Researcher: Which surface of ClpS, the adapter protein of the ATP-dependent Clp protease, does this nanobody cover?

Modeller: A mostly helical patch, where aromatic side chains lie among glutamates and glutamines. Every structure and binding outcome here is predicted, and none is measured.

Researcher: The target sequence is: MHAPSEIRLTFNQDRPQSNEDDGSGLAVQEAKPILQAPPMYKVVLFNDDYTPMDFVVEVLETFFSLNRELATKIMLTVHTEGRAVCGLFTRDIAETKAMQVNQYARESQHPLLCEIEKDG

The starting nanobody, numbered sequentially rather than by an antibody scheme, is: QVQLVESGGGLVQAGGSLRLSCAASGITVSNSFMAWYRQDPGKQRALVARISPRGRTYYDDSVKGRFTISRDNAKNTVHLQMNSLKPEDTAVYYCNAFDVDTAEMYWGQGTQVTVSS

Structure prediction before any mutation:
Amino acid sequence: MHAPSEIRLTFNQDRPQSNEDDGSGLAVQEAKPILQAPPMYKVVLFNDDYTPMDFVVEVLETFFSLNRELATKIMLTVHTEGRAVCGLFTRDIAETKAMQVNQYARESQHPLLCEIEKDG
Amino acid sequence: QVQLVESGGGLVQAGGSLRLSCAASGITVSNSFMAWYRQDPGKQRALVARISPRGRTYYDDSVKGRFTISRDNAKNTVHLQMNSLKPEDTAVYYCNAFDVDTAEMYWGQGTQVTVSS
């Protein structure tokens, strides 16, 4: 087992043009299963008036493995635009990242909010 | 089972120094936010100093320049060097750990620091 475990492949049998086929899949000319990448999710931080900027940079560096320069740029985007995308992950990883950030923020007595949004 | 065991507290005259130690087991200090909190009688615990997994430190303004948090990854311990102690530093000091991966938080038993004038 050499593939990363956080990526899941899903066969999609639905109706769009790419779904027009779909007689399930044996050597069937009309319908073959289509491999597709798992849905991806944005992990998003939201601005508030109370969480210190240096705390936000520390969160970005630690939980999203960003260097200080990029973490600072994302923190400034949160401040100026009200929100910023911190990374893009499969659903399970994005949910875990949001939970880790929110839990750390609450334990540190900050109202910083992190949520996920489906990408696309 | 995670345990955090503080030591190094005691009675000291104002202007003196103490070094607190926190020995951790069941958790890796280099993969945790490690912190020292203190609690005055009748009050909630307040953050004194924190060290991140990457080694970035934070200090409450009241202790900046006098206290230093540090970490020994090989011994899995965290320290608080407290210099120029003042009577208002008198409190119970607690070691705190937040495991980055599990998002679980742990506390030590606390150690008393008393600074006499």

Would you expect F to I at position 33, R to F at 54 and V to I at 100 to destabilise the complex?

Modeller: Yes, it is likely much less stable than the reference, meaning the best design so far. In the binder, F33 of CDR1 lies against target E58, T62, F63 and Y104. R54 of CDR2 hydrogen-bonds to the backbone of target L66, and V100 of CDR3 touches target T62 and F63. The variant has no reliable placement, and no single substitution can be blamed.

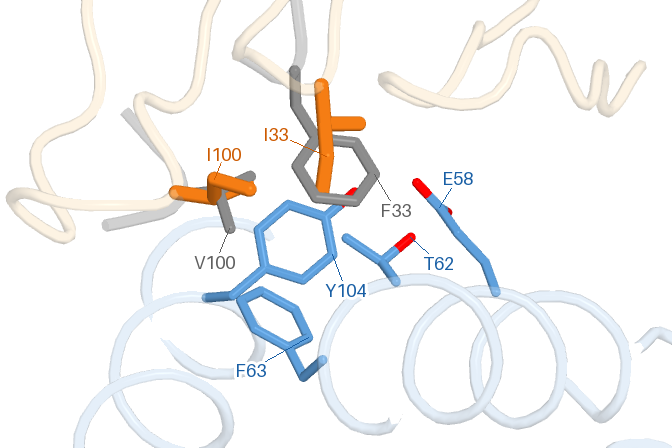
F to I at 33 and V to I at 100 near target E58, T62, F63 and Y104, with old side chains gray, new ones orange and target residues blue. Only one of the repeated predictions is pictured each time, with dashes for its possible hydrogen bonds; the text follows the consensus of the predictions, so the two can differ.

Researcher: Does A to I at position 103 help or hurt?

Modeller: It hurts predicted binding badly. The binder's A103, in CDR3, rests against target M99 and Q103. With isoleucine the docking becomes uncertain, perhaps because a branched side chain cannot fit where a methyl group does.

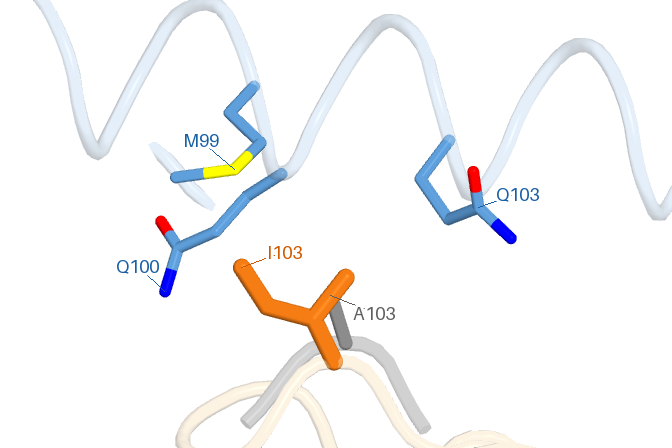
A to I at 103, beside target M99, Q100 and Q103.

Researcher: Does P to Y at position 53 tend to improve or spoil binding?

Modeller: It is predicted to spoil it severely. The binder's P53, in CDR2, touches target T62, while the variant finds no convincing fit. Tyrosine may be too bulky, or the loop may need proline's rigidity.

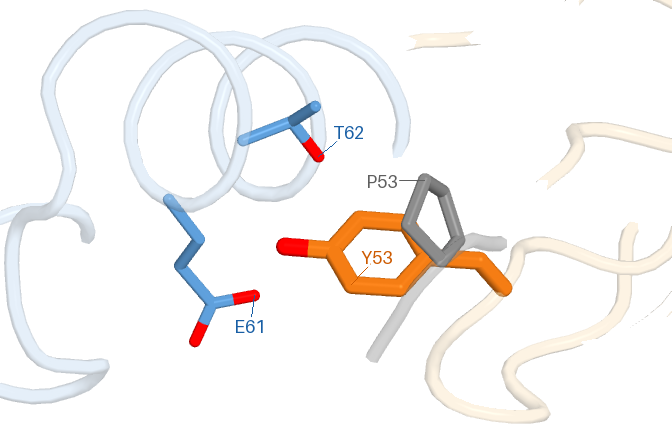
P to Y at 53, beside target E61 and T62.

Researcher: How does F to I at position 33, with R to V at 54, fare against the reference?

Modeller: It fares worse in the prediction. The binder's I33 still reaches target T62, F63 and Y104, but not E58. Its V54 still touches target E61 but loses the hydrogen bond to L66, since valine's side chain has no donor. Either loss could matter.

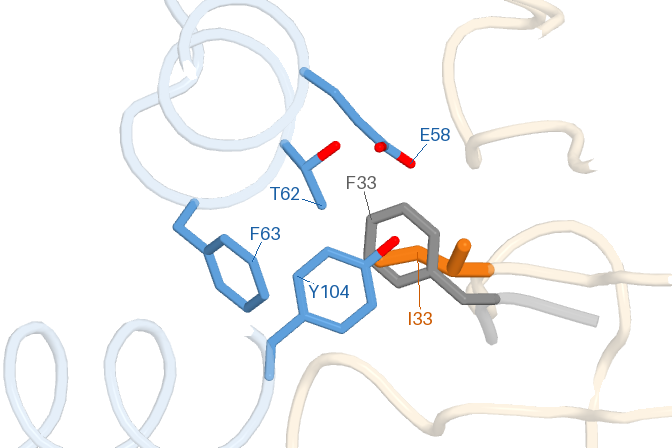
F to I at 33, among target E58, T62, F63 and Y104.

Researcher: I'm worried R to T at position 56, with F to I at 98, might wreck binding. Should I be?

Modeller: Yes, binding is predicted to worsen greatly. The binder's R56, in CDR2, forms a salt bridge with target E61, and its F98, in CDR3, meets target F63, Q103 and Y104. Removing both the charge and the ring leaves no dependable binding arrangement.

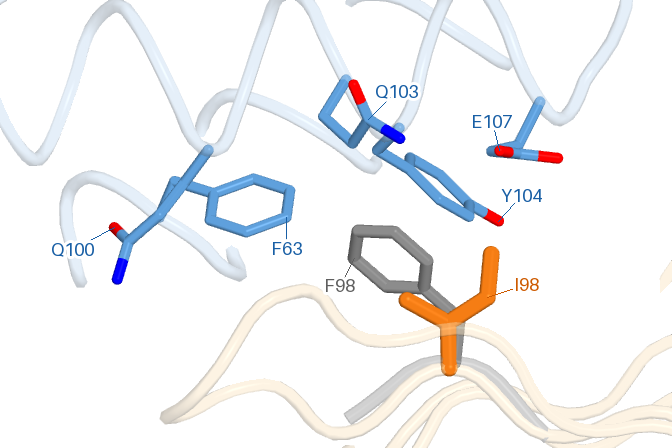
F to I at 98, overlaid on the reference pose near target F63, Q103 and Y104.

Researcher: What is your best estimate: does M to T at position 105 strengthen, weaken or preserve binding?

Modeller: It strengthens it, by this estimate, and the variant becomes the reference. The binder's M105, in CDR3, simply leans on target E107. Threonine keeps that contact and adds a hydrogen bond. Either the bond or the more compact side chain could explain the gain.

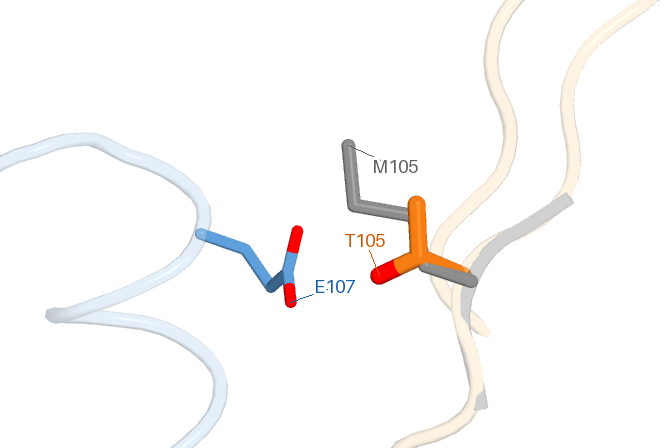
M to T at 105, beside target E107.

Researcher: Would F to Y at position 33, with A to G at 103, destabilise the complex?

Modeller: Yes, likely by a wide margin. Tyrosine adds a hydroxyl to the ring beside target F63 and Y104, while glycine removes the methyl touching target M99, Q100 and Q103. The variant cannot be placed with confidence, so their effects stay entangled.

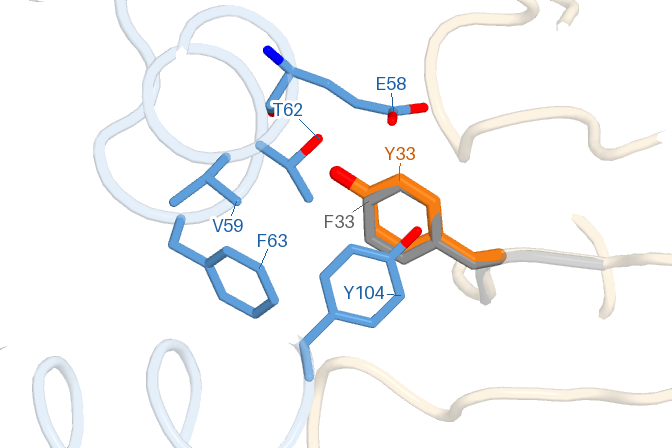
F to Y at 33, overlaid on the reference pose near target E58, T62, F63 and Y104.

Researcher: Does F to Y at position 33 help or hurt alongside V to I at 100?

Modeller: The pair hurts predicted binding heavily. The binder's Y33 gains hydrogen bonds to target E58 and T62, and its I100 keeps valine's contacts. However, binder S52 loses target E58, R54 loses its bond to L66, and F98 loses F63. The added bulk may shift the loops, costing more than the new bonds return.

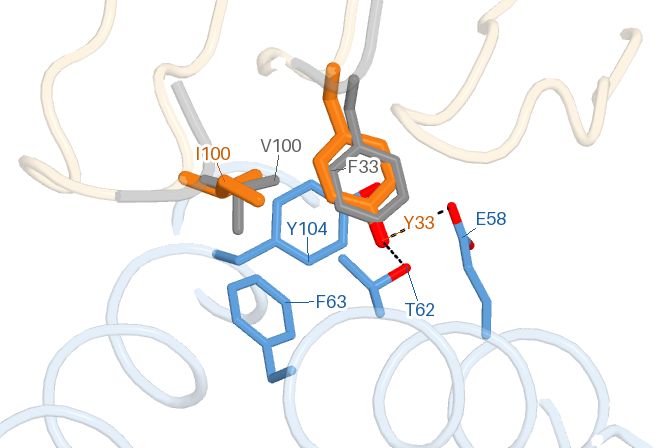
F to Y at 33 and V to I at 100, near target E58, T62, F63 and Y104.

Researcher: Does P to Y at position 53, with F to L at 98, improve or spoil binding?

Modeller: It is expected to spoil it badly. In the reference, binder F98 spans target F63, Q103, Y104 and E107, but the variant has no trustworthy placement. Tyrosine at 53 is already damaging alone, so this says little about leucine.

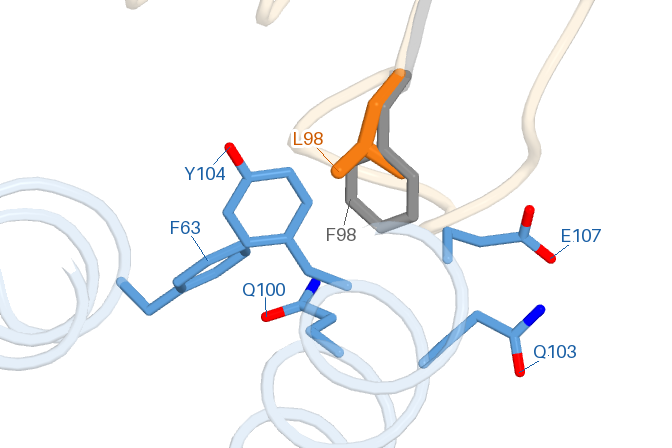
F to L at 98, overlaid on the reference pose near target F63, Q103, Y104 and E107.

Researcher: How does F to H at position 33 compare with the reference?

Modeller: It fares far worse in the model, with no settled docking. Histidine is aromatic but smaller and more polar, probably a poor substitute for phenylalanine against target F63 and Y104.

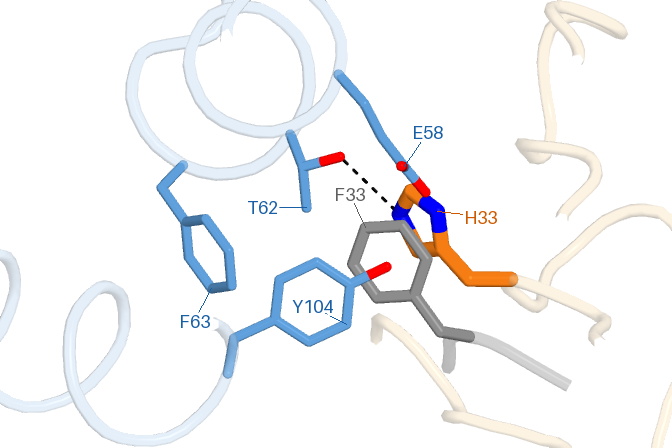
F to H at 33, among target E58, T62, F63 and Y104.

Researcher: Should I worry about F to W at position 33?

Modeller: Yes, predicted binding falls sharply, and the binder's placement is again uncertain. Tryptophan is hydrophobic, but its double ring may overfill the space bounded by target T62, F63 and Y104.

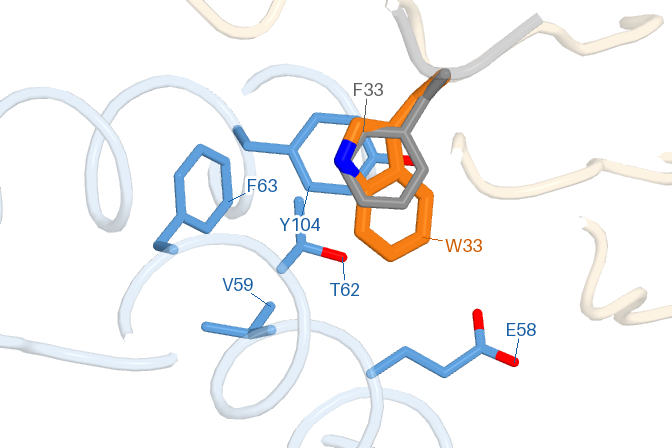
F to W at 33, among target E58, V59, T62, F63 and Y104.

Researcher: Do R to M at position 56, F to G at 98 and V to F at 100 strengthen, weaken or preserve binding?

Modeller: They weaken it greatly, by this estimate. Together they remove the charge facing target E61, strip away the ring beside target Q103 and Y104, and add bulk at target T62 and F63. No credible arrangement emerges to tell these effects apart.

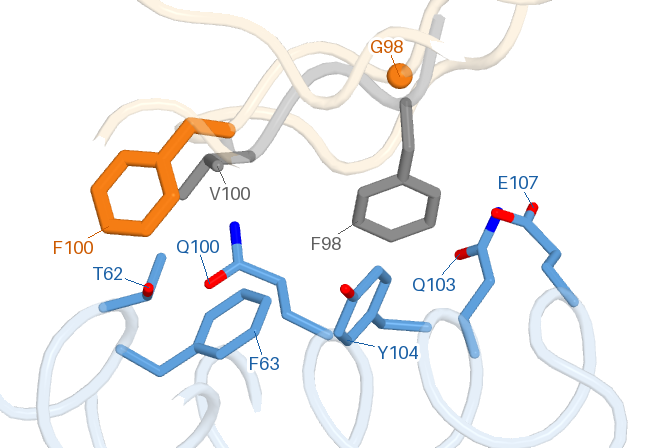
V to F at 100 and F to G at 98, near target T62, F63, Q103 and Y104.

Researcher: Would you expect F to R at position 33 to destabilise the complex?

Modeller: Yes, strongly, in the prediction. Of phenylalanine's target partners, arginine keeps only Y104. Binder R50 also loses its hydrogen bond to target Y104, and binder R54 comes away from target E61. Despite the nearby glutamates, this spot seems to need a nonpolar ring.

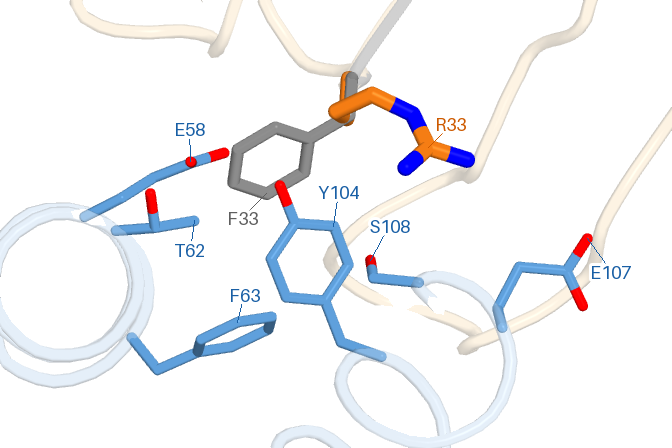
F to R at 33, near target E58, T62, F63, Y104 and E107.

Researcher: Do T to S at position 28, R to V at 54 and T to S at 105 help or hurt?

Modeller: They help predicted binding, and all carry into the new reference. Binder position 28, in CDR1, has no lasting target contact either way, and S105 keeps the hydrogen bond to target E107. Binder V54 touches target E61 but gives up arginine's bonds to the E61 and L66 backbone, while binder F98 loses target F63. These contacts don't explain the gain, though they show R54 is dispensable here.

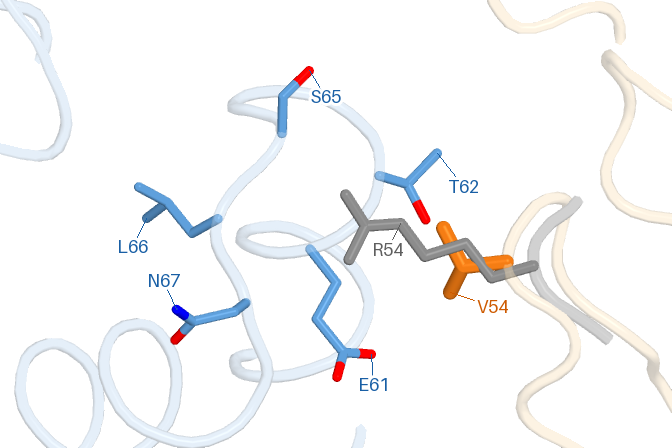
R to V at 54, near target E61, T62 and L66.

Researcher: Does R to K at position 50, with S to P at 105, improve or spoil binding?

Modeller: It is predicted to improve it, so this variant is now the reference. The binder's K50, in CDR2, retains arginine's salt bridge to target E58 and hydrogen bond to Y104. Its P105 touches target E107 without a hydrogen bond, so that bond is not essential, and binder S52 loses target E58. Proline might stiffen CDR3, but neither substitution can be credited alone.

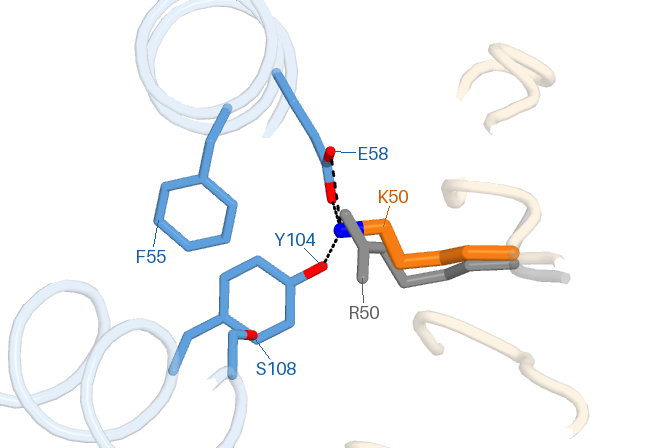
R to K at 50, near target F55, E58, Y104 and S108.

Researcher: How does R to W at position 56 fare against the reference?

Modeller: It fares worse in the prediction. Tryptophan lies against target D54, E58 and R68, and removes the like-charge pairing with R68, but it forfeits the salt bridge to target E61. That bridge appears to be worth more.

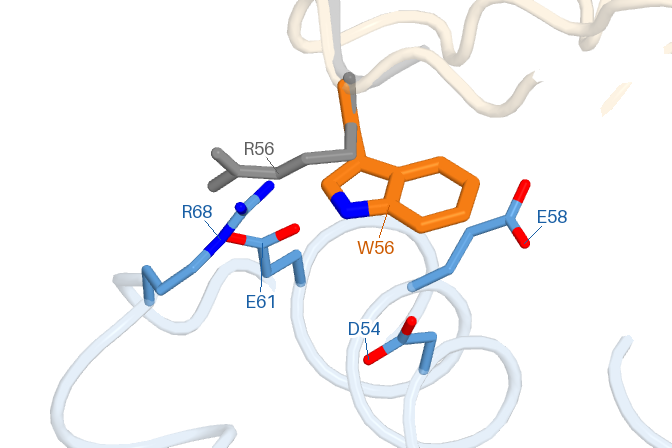
R to W at 56, near target D54, E58, E61 and R68.

Researcher: Which design is best overall?

Modeller: The one carrying T to S at 28, R to K at 50, R to V at 54 and M to P at 105. It is predicted to bind far better than the start, with a confidently modelled interface: QVQLVESGGGLVQAGGSLRLSCAASGISVSNSFMAWYRQDPGKQRALVAKISPVGRTYYDDSVKGRFTISRDNAKNTVHLQMNSLKPEDTAVYYCNAFDVDTAEPYWGQGTQVTVSS

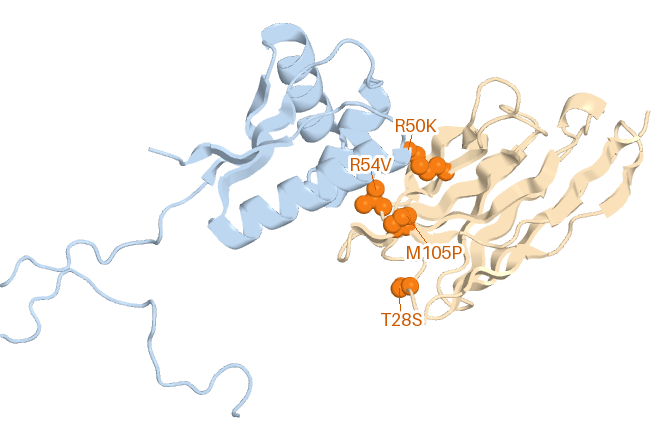
The final complex, with the target pale blue, the binder pale orange and side chains that differ from the start as orange spheres.

Researcher: What does this target want from a binder?

Modeller: The predictions favor phenylalanine at binder position 33, against target E58, T62, F63 and Y104, with positive charges at binder 50 and 56 to pair with target E58 and E61. They favor compact side chains at close contacts: proline at 53 against target T62, alanine at 103 against target M99, Q100 and Q103, and a small residue such as proline at 105 against target E107.

The binder's F98 and V100 are worth keeping, though they only ever change alongside other positions. So is its D101, which is never varied and, like V100, makes a backbone hydrogen bond to target Q100. The predictions argue against bulk at 53 or 103, against a larger or more polar side chain at 33, and against trading the salt bridge at 56 for more surface contact.